# Editing a nanobody against Cas2

The target is CRISPR-associated endoribonuclease Cas2: MILISYDIQDDKLRTKFSKYIKRFGHRLQYSVYEIDNSERILDNIITDINNNFMDKFSEADSVLIIKLSKTCDVIRMGYAIHEESDIVIV

The starting nanobody, numbered sequentially rather than by an antibody scheme: QLQLVESGGGLVQAGGSMRLSCAASGTSGIFSMGWHRQAPGKQRELVARIYRGEPYYDDSVKGRFTISRDNTKNTVYLQMNSLKVEDTAVYYCAAGDMIISGGIITLKLYWGQGTQVTVSS

Predicted complex (target, then binder):
């Protein structure tokens, strides 16, 4: 499992980035997404960040990518962000 | 942490040539290097970028500018030929850095201080 977290100051750029990341996974909370653990998908995301987003980052902007082991525990506390996102389509 | 030092700017006549250099120092995994420019009263724009050995050029500089990178020195070069007055700008080196620590990958863009390029007619 891969987590992607980002801190992007410009509202328009942040919105574009969130729409892009949604193609590969689902949102855990604002600016934090869960992506399938695929090296090919991760490589494509890094390439797309470089080609389409990095040039527009300010010095305050960054992207954090965390590769989670299969044995990690993820604990969520608070309100559900999207209760309707529990629908699984096979 | 990552520091970028630009050199090679200055004054040149239209039709002339100039070479910019940018050396990166510090412990890092630089995956992308490039050049941006900002003319007075204009927004900063991408000039050229090299990523995994693949160059990209803005249409305004294609055929006139060449980007290259020496990975052993973490240095990027911009060879600028057939310079025009409209190429006058502050040129900024940029580097995309990938830091891997404890299974965490951080992507961050770093900027140099800029070097003035002035093309006179």
């Amino acid at each position: 499992m891969i987590l992607i977290s980002y801190d992007i100051q410009d509202d328009k750029l942040r919105t574009k980035f969130s729409k892009y990341i949604k193609r590969f996974g689902h949102r855990l909370q604002y600016s934090v997404y869960e992506i399938d653990n695929s090296e090919r998908i991760l490589d494509n995301i890094i390439t797309d960040i470089n080609n389409n987003f990095m040039d527009k980052f300010s010095e305050a902007d960054s992207v954090l990518i965390i590769k989670l082991s299969k044995t990690c525990d993820v604990i969520r506390m608070g309100y559900a962000i999207h209760e309707e996102s529990d629908i699984v389509i096979v | 942490q990552l520091q970028l030092v630009e050199s090679g700017g200055g004054l040149v006549q239209a039709g002339g040539s100039m070479r910019l250099s940018c050396a990166a120092s510090g412990t890092s995994g630089i995956f992308s290097m490039g050049w941006h420019r900002q003319a007075p009263g204009k927004q900063r724009e991408l000039v050229a970028r090299i990523y995994r050995g693949e160059p990209y050029y803005d249409d305004s500089v294609k055929g006139r500018f060449t980007i290259s990178r020496d990975n052993t020195k973490n240095t990027v070069y911009l060879q600028m030929n057939s310079l025009k007055v409209e190429d006058t700008a502050v040129y900024y080196c940029a580097a995309g850095d990938m830091i891997i620590s404890g299974g965490i990958i951080t992507l961050k863009l770093y900027w140099g201080q800029g070097t003035q390029v002035t093309v006179s007619s």

All structures are computed, and each change in binding is a model's assessment of the predicted interface, not a measurement.

Variant 1. The binder's CDR3 takes two edits, G to S at position 96 and T to S at position 106. In the starting design, which is the first baseline, G96 grazes target M54 and T106 rests on target L64. The predicted effect is strongly negative. The model finds no reliable placement for the binder, so there are no new contacts to interpret, and neither edit can be singled out.

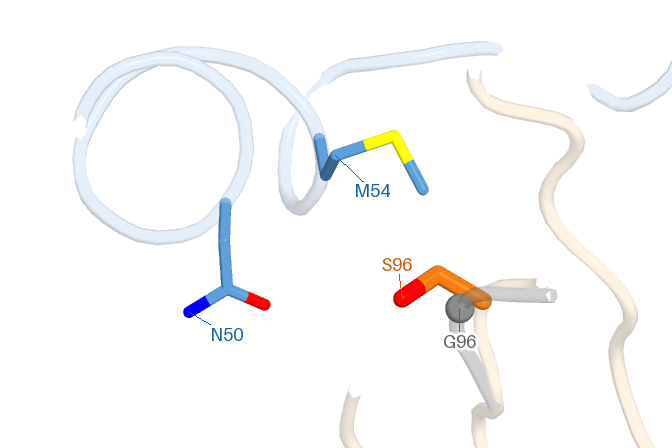
G to S at position 96, overlaid on the baseline pose, with the old side chain gray, the new one orange and target N50 and M54 blue. Here and below, any dashes link polar atoms that lie close in one sampled model; the text counts only contacts that most of the models share.

Variant 2. G to A at position 96 is paired with T to S at position 106, again replacing the binder residues beside target M54 and L64. This variant is far less likely to bind, by the model, and its pose is uncertain. Position 96 may lack room for a side chain, or the threonine methyl may matter against target L64. Both variants change both features, so either could be responsible.

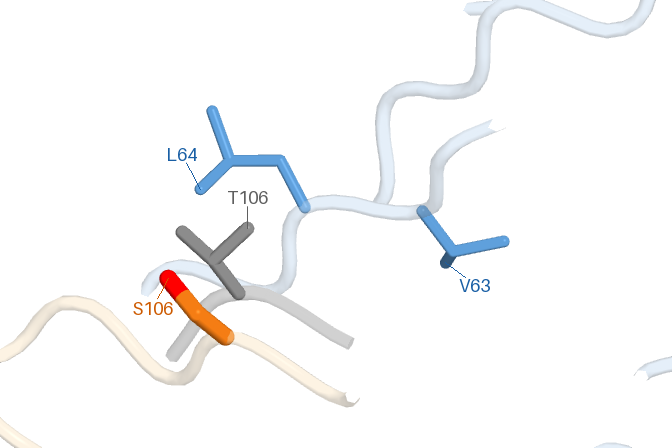
T to S at position 106, with target V63 and L64.

Variant 3. The edits are R to S at position 49, in CDR2, and T to W at position 106. Binder R49 forms a salt bridge with target D55, and T106 lies against target L64. Together they are predicted to impair binding severely. No dependable pose emerges. Losing the charge pair and forcing a large ring into a threonine's place are both plausible causes.

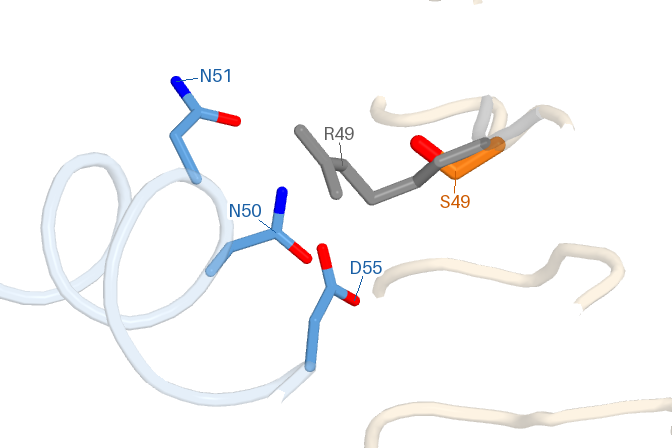
R to S at position 49, overlaid on the baseline pose, with target N50, N51 and D55.

Variant 4. S to N at position 32 changes a CDR1 residue that hydrogen bonds to N50 on the target's helix. Predicted binding is essentially unchanged, and the starting design remains the baseline. Asparagine keeps the bond and also leans on target N50, while binder L109 gains contact with target F57. A slightly longer polar side chain seems able to do the same job.

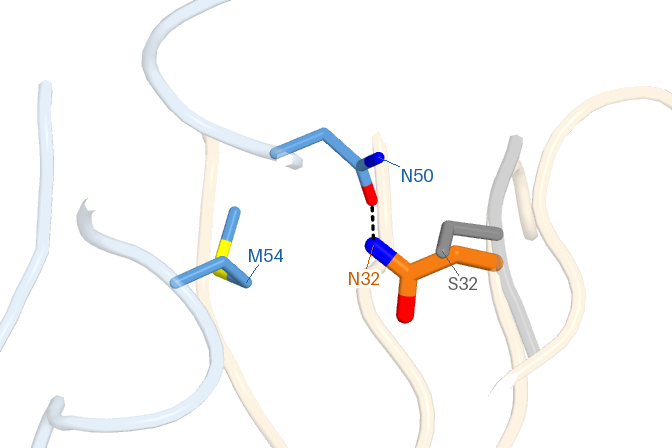
S to N at position 32, beside target N50 and M54.

Variant 5. Y to N at position 51 comes with G to L at position 103. Binder Y51, in CDR2, hydrogen bonds to target T47 and covers T47 and N50, while G103, in CDR3, only brushes target I65, I66 and K67. The model rates the variant much less likely to bind and cannot place it with confidence. Asparagine may be too small to replace the ring, or leucine may crowd the loop.

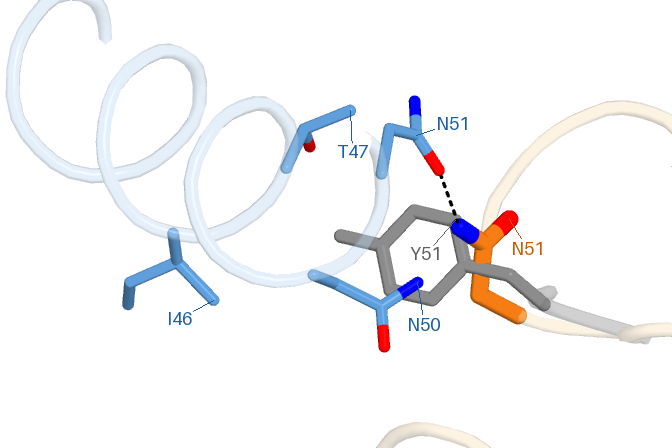
Y to N at position 51, with target I46, T47, N50 and N51.

Variant 6. Neighbors in CDR3 change together, G to D at position 103 and I to V at position 104. The glycine lightly touches target I65 through K67, and the isoleucine sits on target L64 and I66. The predicted effect is positive, and both edits enter the baseline. Binder D103 lies against target K67 and hydrogen bonds to it backbone to backbone, V104 keeps the isoleucine's partners, and L109 reaches target F57. CDR3 already pairs with the target's strand at V63 and I65, so extending that pairing is a likely reason, although the edits are not tested separately. Despite the opposite charges, no salt bridge with target K67 appears.

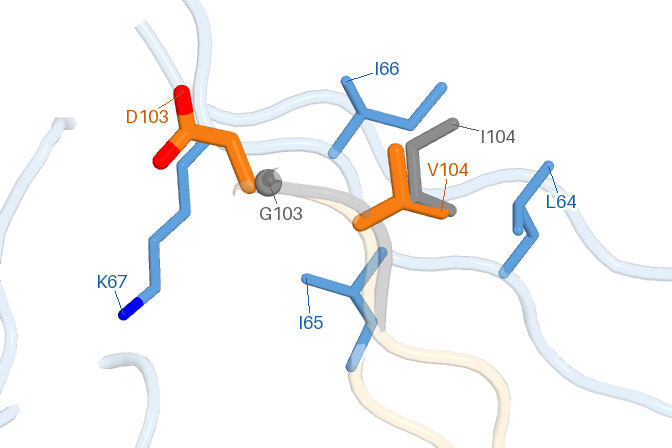
G to D at position 103 and I to V at position 104, along target L64, I65, I66 and K67.

Variant 7. L to K at position 109 replaces a CDR3 leucine that rests on target M54 and F57. The edit is predicted to improve binding greatly and joins the baseline. Lysine retains both contacts and adds a salt bridge with target D55. Its long hydrocarbon stem probably stands in for leucine while its charged tip reaches the acid. Elsewhere, binder R49 gains a hydrogen bond to target N51 and L107 meets target M54, while framework residues L46 and W111 stop packing against target D55 and E59, respectively.

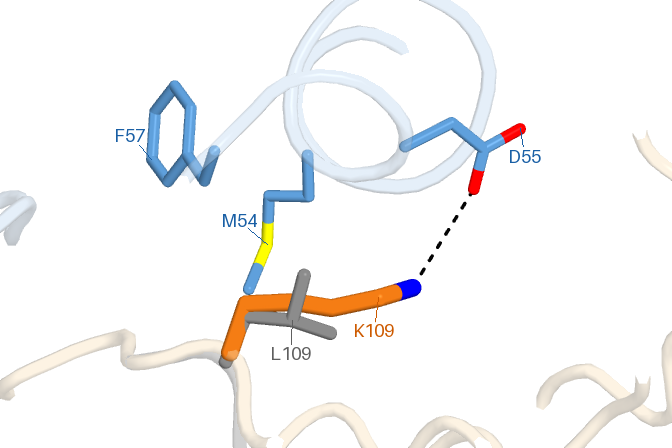
L to K at position 109, with target M54, D55 and F57.

Variant 8. K to R at position 108 alters a CDR3 residue that hydrogen bonds to the target backbone at E59 and D61 and touches target S62. The predicted effect is neutral, so the baseline keeps lysine. Arginine holds only the bond to target E59. The other contacts may contribute little, provided a long, positive side chain still reaches that backbone.

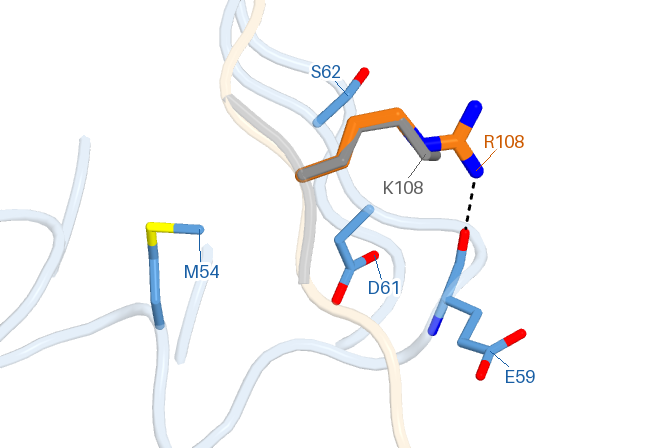
K to R at position 108, near target M54, E59, D61 and S62.

Variant 9. The edit is K to G at position 109, where lysine spans target M54 and F57 and pairs with target D55. By the model, the result is far less likely to bind. Glycine only skims target M54 and E59. Binder R49 also loses its salt bridge with target D55, and L107 leaves target M54. The lysine thus appears to support neighboring contacts as well as making its own.

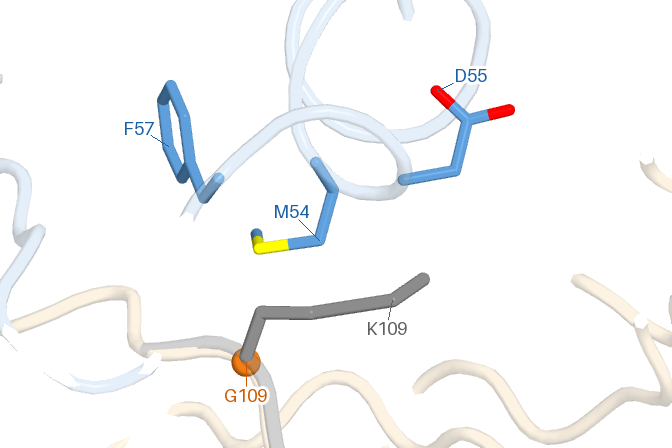
K to G at position 109, with target M54, D55 and F57.

Variant 10. CDR3 receives L to W at position 107 and Y to R at position 110. Binder L107 nestles among target I46, I49, M54, V63 and I65, its backbone bonded to that of V63, whereas Y110 hardly reaches target E59. A large negative effect is predicted. Tryptophan keeps the leucine's contacts and hydrogen bonds to target N50, and R110 stays peripheral. However, binder S32 and Y51 lose hydrogen bonds to target N50 and T47, respectively. The bulky ring may shift the other loops along the helix, though the arginine could share the blame.

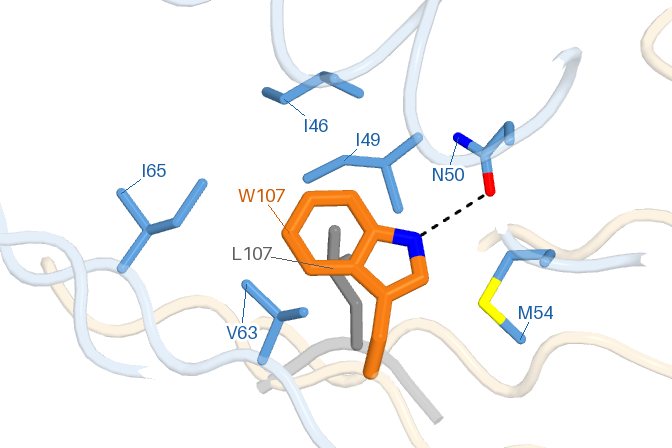
L to W at position 107, among target I46, I49, N50, M54, V63 and I65.

Variant 11. L to I at position 107 puts an isomer in place of the leucine that fills the hydrophobic patch between the target's helix and strand. The variant is about as likely to bind as the baseline, by the model, and is not carried forward. Isoleucine keeps the backbone bond to target V63 but packs only against target I49 and M54. Similar size and branching may be enough to offset the reduced coverage.

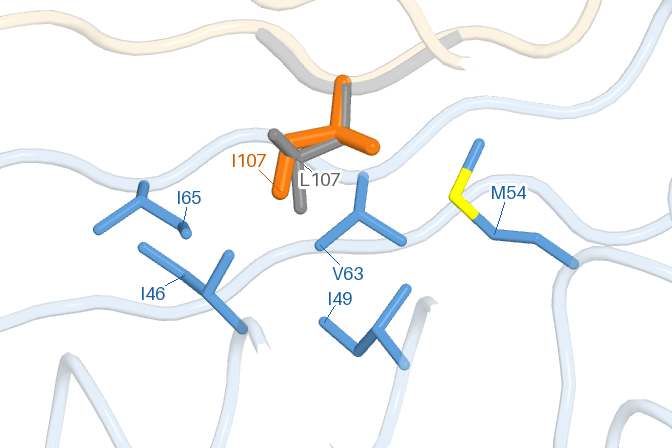
L to I at position 107, among target I46, I49, M54, V63 and I65.

Variant 12. Y to W at position 51 exchanges one aromatic residue for another. The tyrosine lies over target T47 and N50 and hydrogen bonds to both the side chain and backbone of T47. The edit is predicted to impair binding. Tryptophan preserves the packing without those bonds, and binder R49 loses contact with target N51. This suggests that the tyrosine hydroxyl contributes something a larger ring cannot supply.

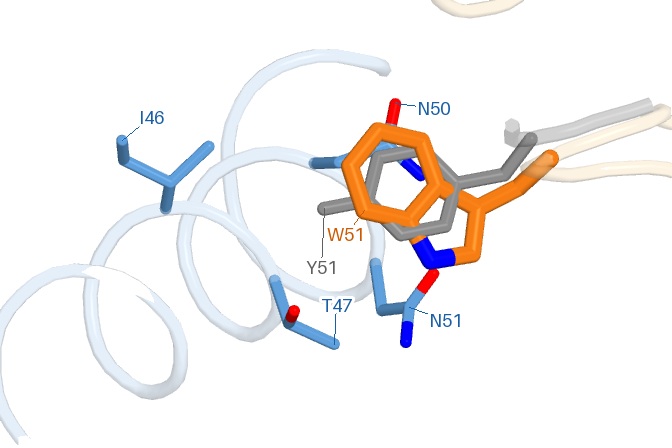
Y to W at position 51, beside target I46, T47, N50 and N51.

Variant 13. K to N at position 109 substitutes a neutral amide for the lysine that contacts target M54, D55 and F57. The predicted effect is sharply negative. Asparagine touches target M54 and hydrogen bonds to its backbone, but the F57 contact and the salt bridge are gone. Binder L107 also parts from target I46 and M54. Polarity alone seems a poor replacement for length and positive charge.

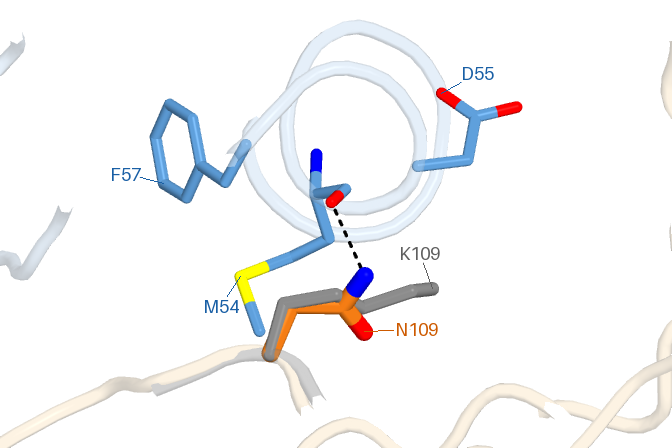
K to N at position 109, with target M54, D55 and F57.

Variant 14. S to P at position 32 is combined with K to L at position 109. The serine hydrogen bonds to target N50, and the lysine engages target M54, D55 and F57. The pair is predicted to impair binding greatly. Proline rests on target N50 and M54 without the hydrogen bond, and binder F31 loses contact with both. Leucine keeps the packing but cannot form the salt bridge. Undoing the edit from variant 7 could explain a large loss by itself, so the proline's share is unclear.

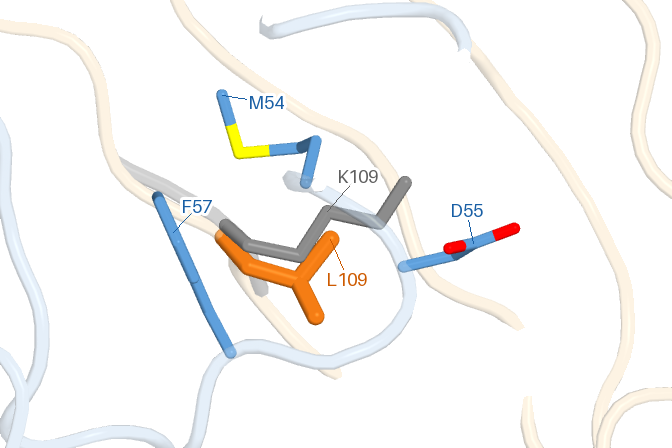
K to L at position 109, with target M54, D55 and F57.

Variant 15. The edits are Y to V at position 51 and Y to F at position 110. The first tyrosine bonds to target T47 and covers T47 and N50, while the second is only just in touch with target E59. Binding becomes much less likely, by the model. Valine reaches only target N50, and F110 remains marginal. Binder F31 and R49 also let go of target M54 and N51, respectively. The contacts point toward position 51, although neither edit is isolated.

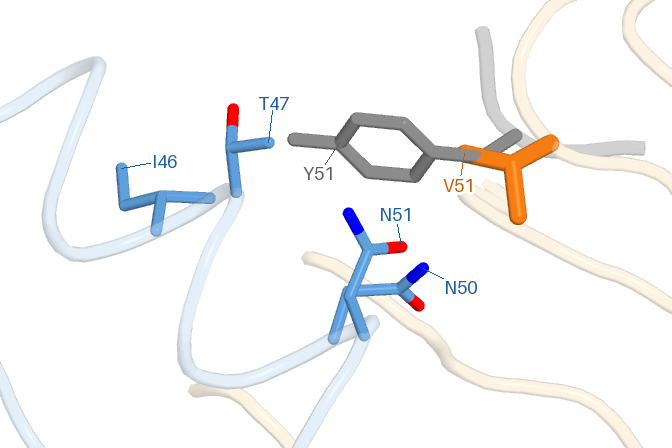
Y to V at position 51, near target I46, T47, N50 and N51.

Variant 16. L to M at position 107 changes the leucine that sits among target I46, I49, M54, V63 and I65. The predicted effect is negative. Methionine retains the backbone bond to target V63, but its side chain meets only target I46 and I49. Isoleucine also sheds contacts without a predicted cost, so coverage alone does not explain this. Methionine's flexibility or its loss of target M54, which isoleucine keeps, may be the difference.

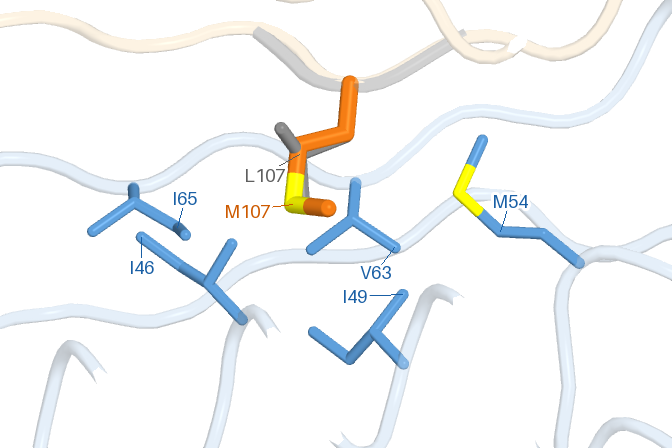
L to M at position 107, among target I46, I49, M54, V63 and I65.

Variant 17. R to H at position 49 accompanies M to D at position 98. Binder R49 hydrogen bonds to target N51 and pairs with target D55, and M98, in CDR3, lies on target I46. The model predicts heavily impaired binding. Histidine scarcely reaches target D55, and aspartate finds no stable partner. The salt bridge from binder R52 to target D43 disappears too, as does the bond from binder S32 to target N50. Either a short, mostly neutral replacement for arginine or a charge beside a hydrophobic surface could be responsible.

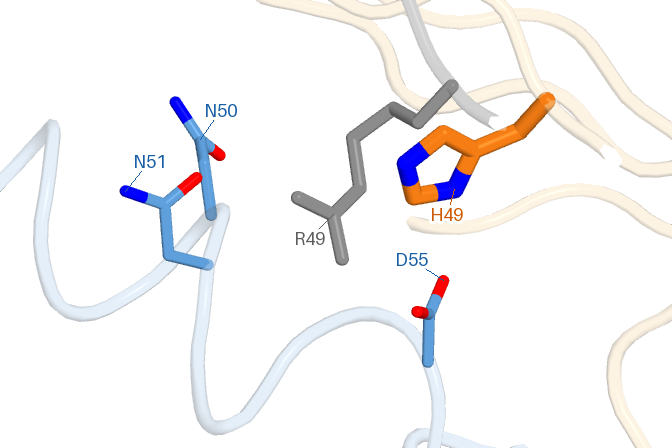
R to H at position 49, with target N50, N51 and D55.

Variant 18. S to Y at position 32 places an aromatic ring where serine hydrogen bonds to target N50. The predicted effect is large and negative. Tyrosine instead extends to target M54 and D55, hydrogen bonding to the latter, while binder L107 loses contact with target I46 and M54. Since asparagine is tolerated here, the likely problems are excess bulk and the missing bond to target N50.

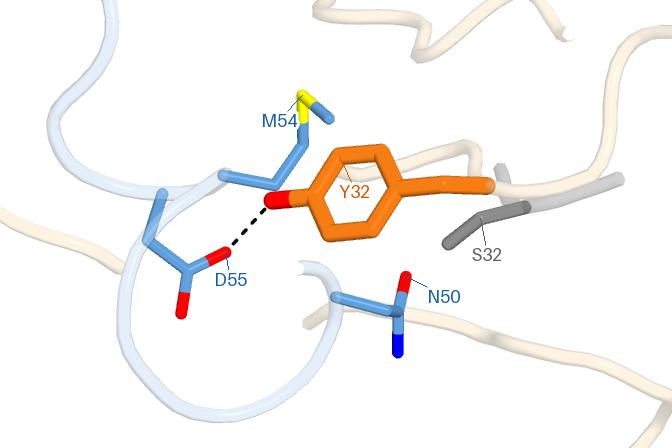
S to Y at position 32, beside target N50, M54 and D55.

The best design overall is variant 7, which carries G to D at position 103, I to V at position 104 and L to K at position 109. Its interface is modelled with confidence, and it is predicted to be far more likely to bind than the starting design.

Final sequence: QLQLVESGGGLVQAGGSMRLSCAASGTSGIFSMGWHRQAPGKQRELVARIYRGEPYYDDSVKGRFTISRDNTKNTVYLQMNSLKVEDTAVYYCAAGDMIISGDVITLKKYWGQGTQVTVSS

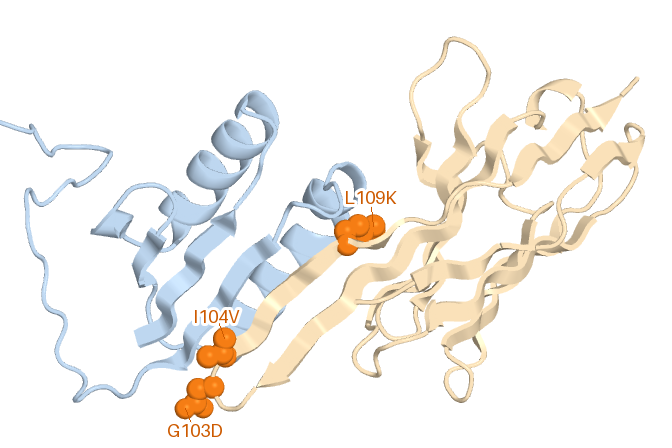
The whole final complex, with the target pale blue, the binder pale orange and the side chains that differ from the start as orange spheres.

The predictions favor a binder whose CDR3 backbone, at positions 103, 105 and 107, pairs with the target's strand from V63 to K67. D103 and V104 together suit this stretch. Position 107 prefers leucine or isoleucine for the hydrophobic patch between strand and helix. The clearest gain is lysine at position 109, which lies across target M54 and F57 and joins binder R49 in pairing with target D55. Along the helix, the model favors tyrosine at binder position 51 for target T47 and a small hydrogen-bonding residue at position 32 for target N50. Position 108 accepts lysine or arginine.

The predictions argue against glycine, asparagine or leucine at binder position 109, methionine at 107, tryptophan at 51 and tyrosine at 32. Binder R49, G96, M98 and T106 also seem worth keeping, though the evidence for each comes only from paired edits.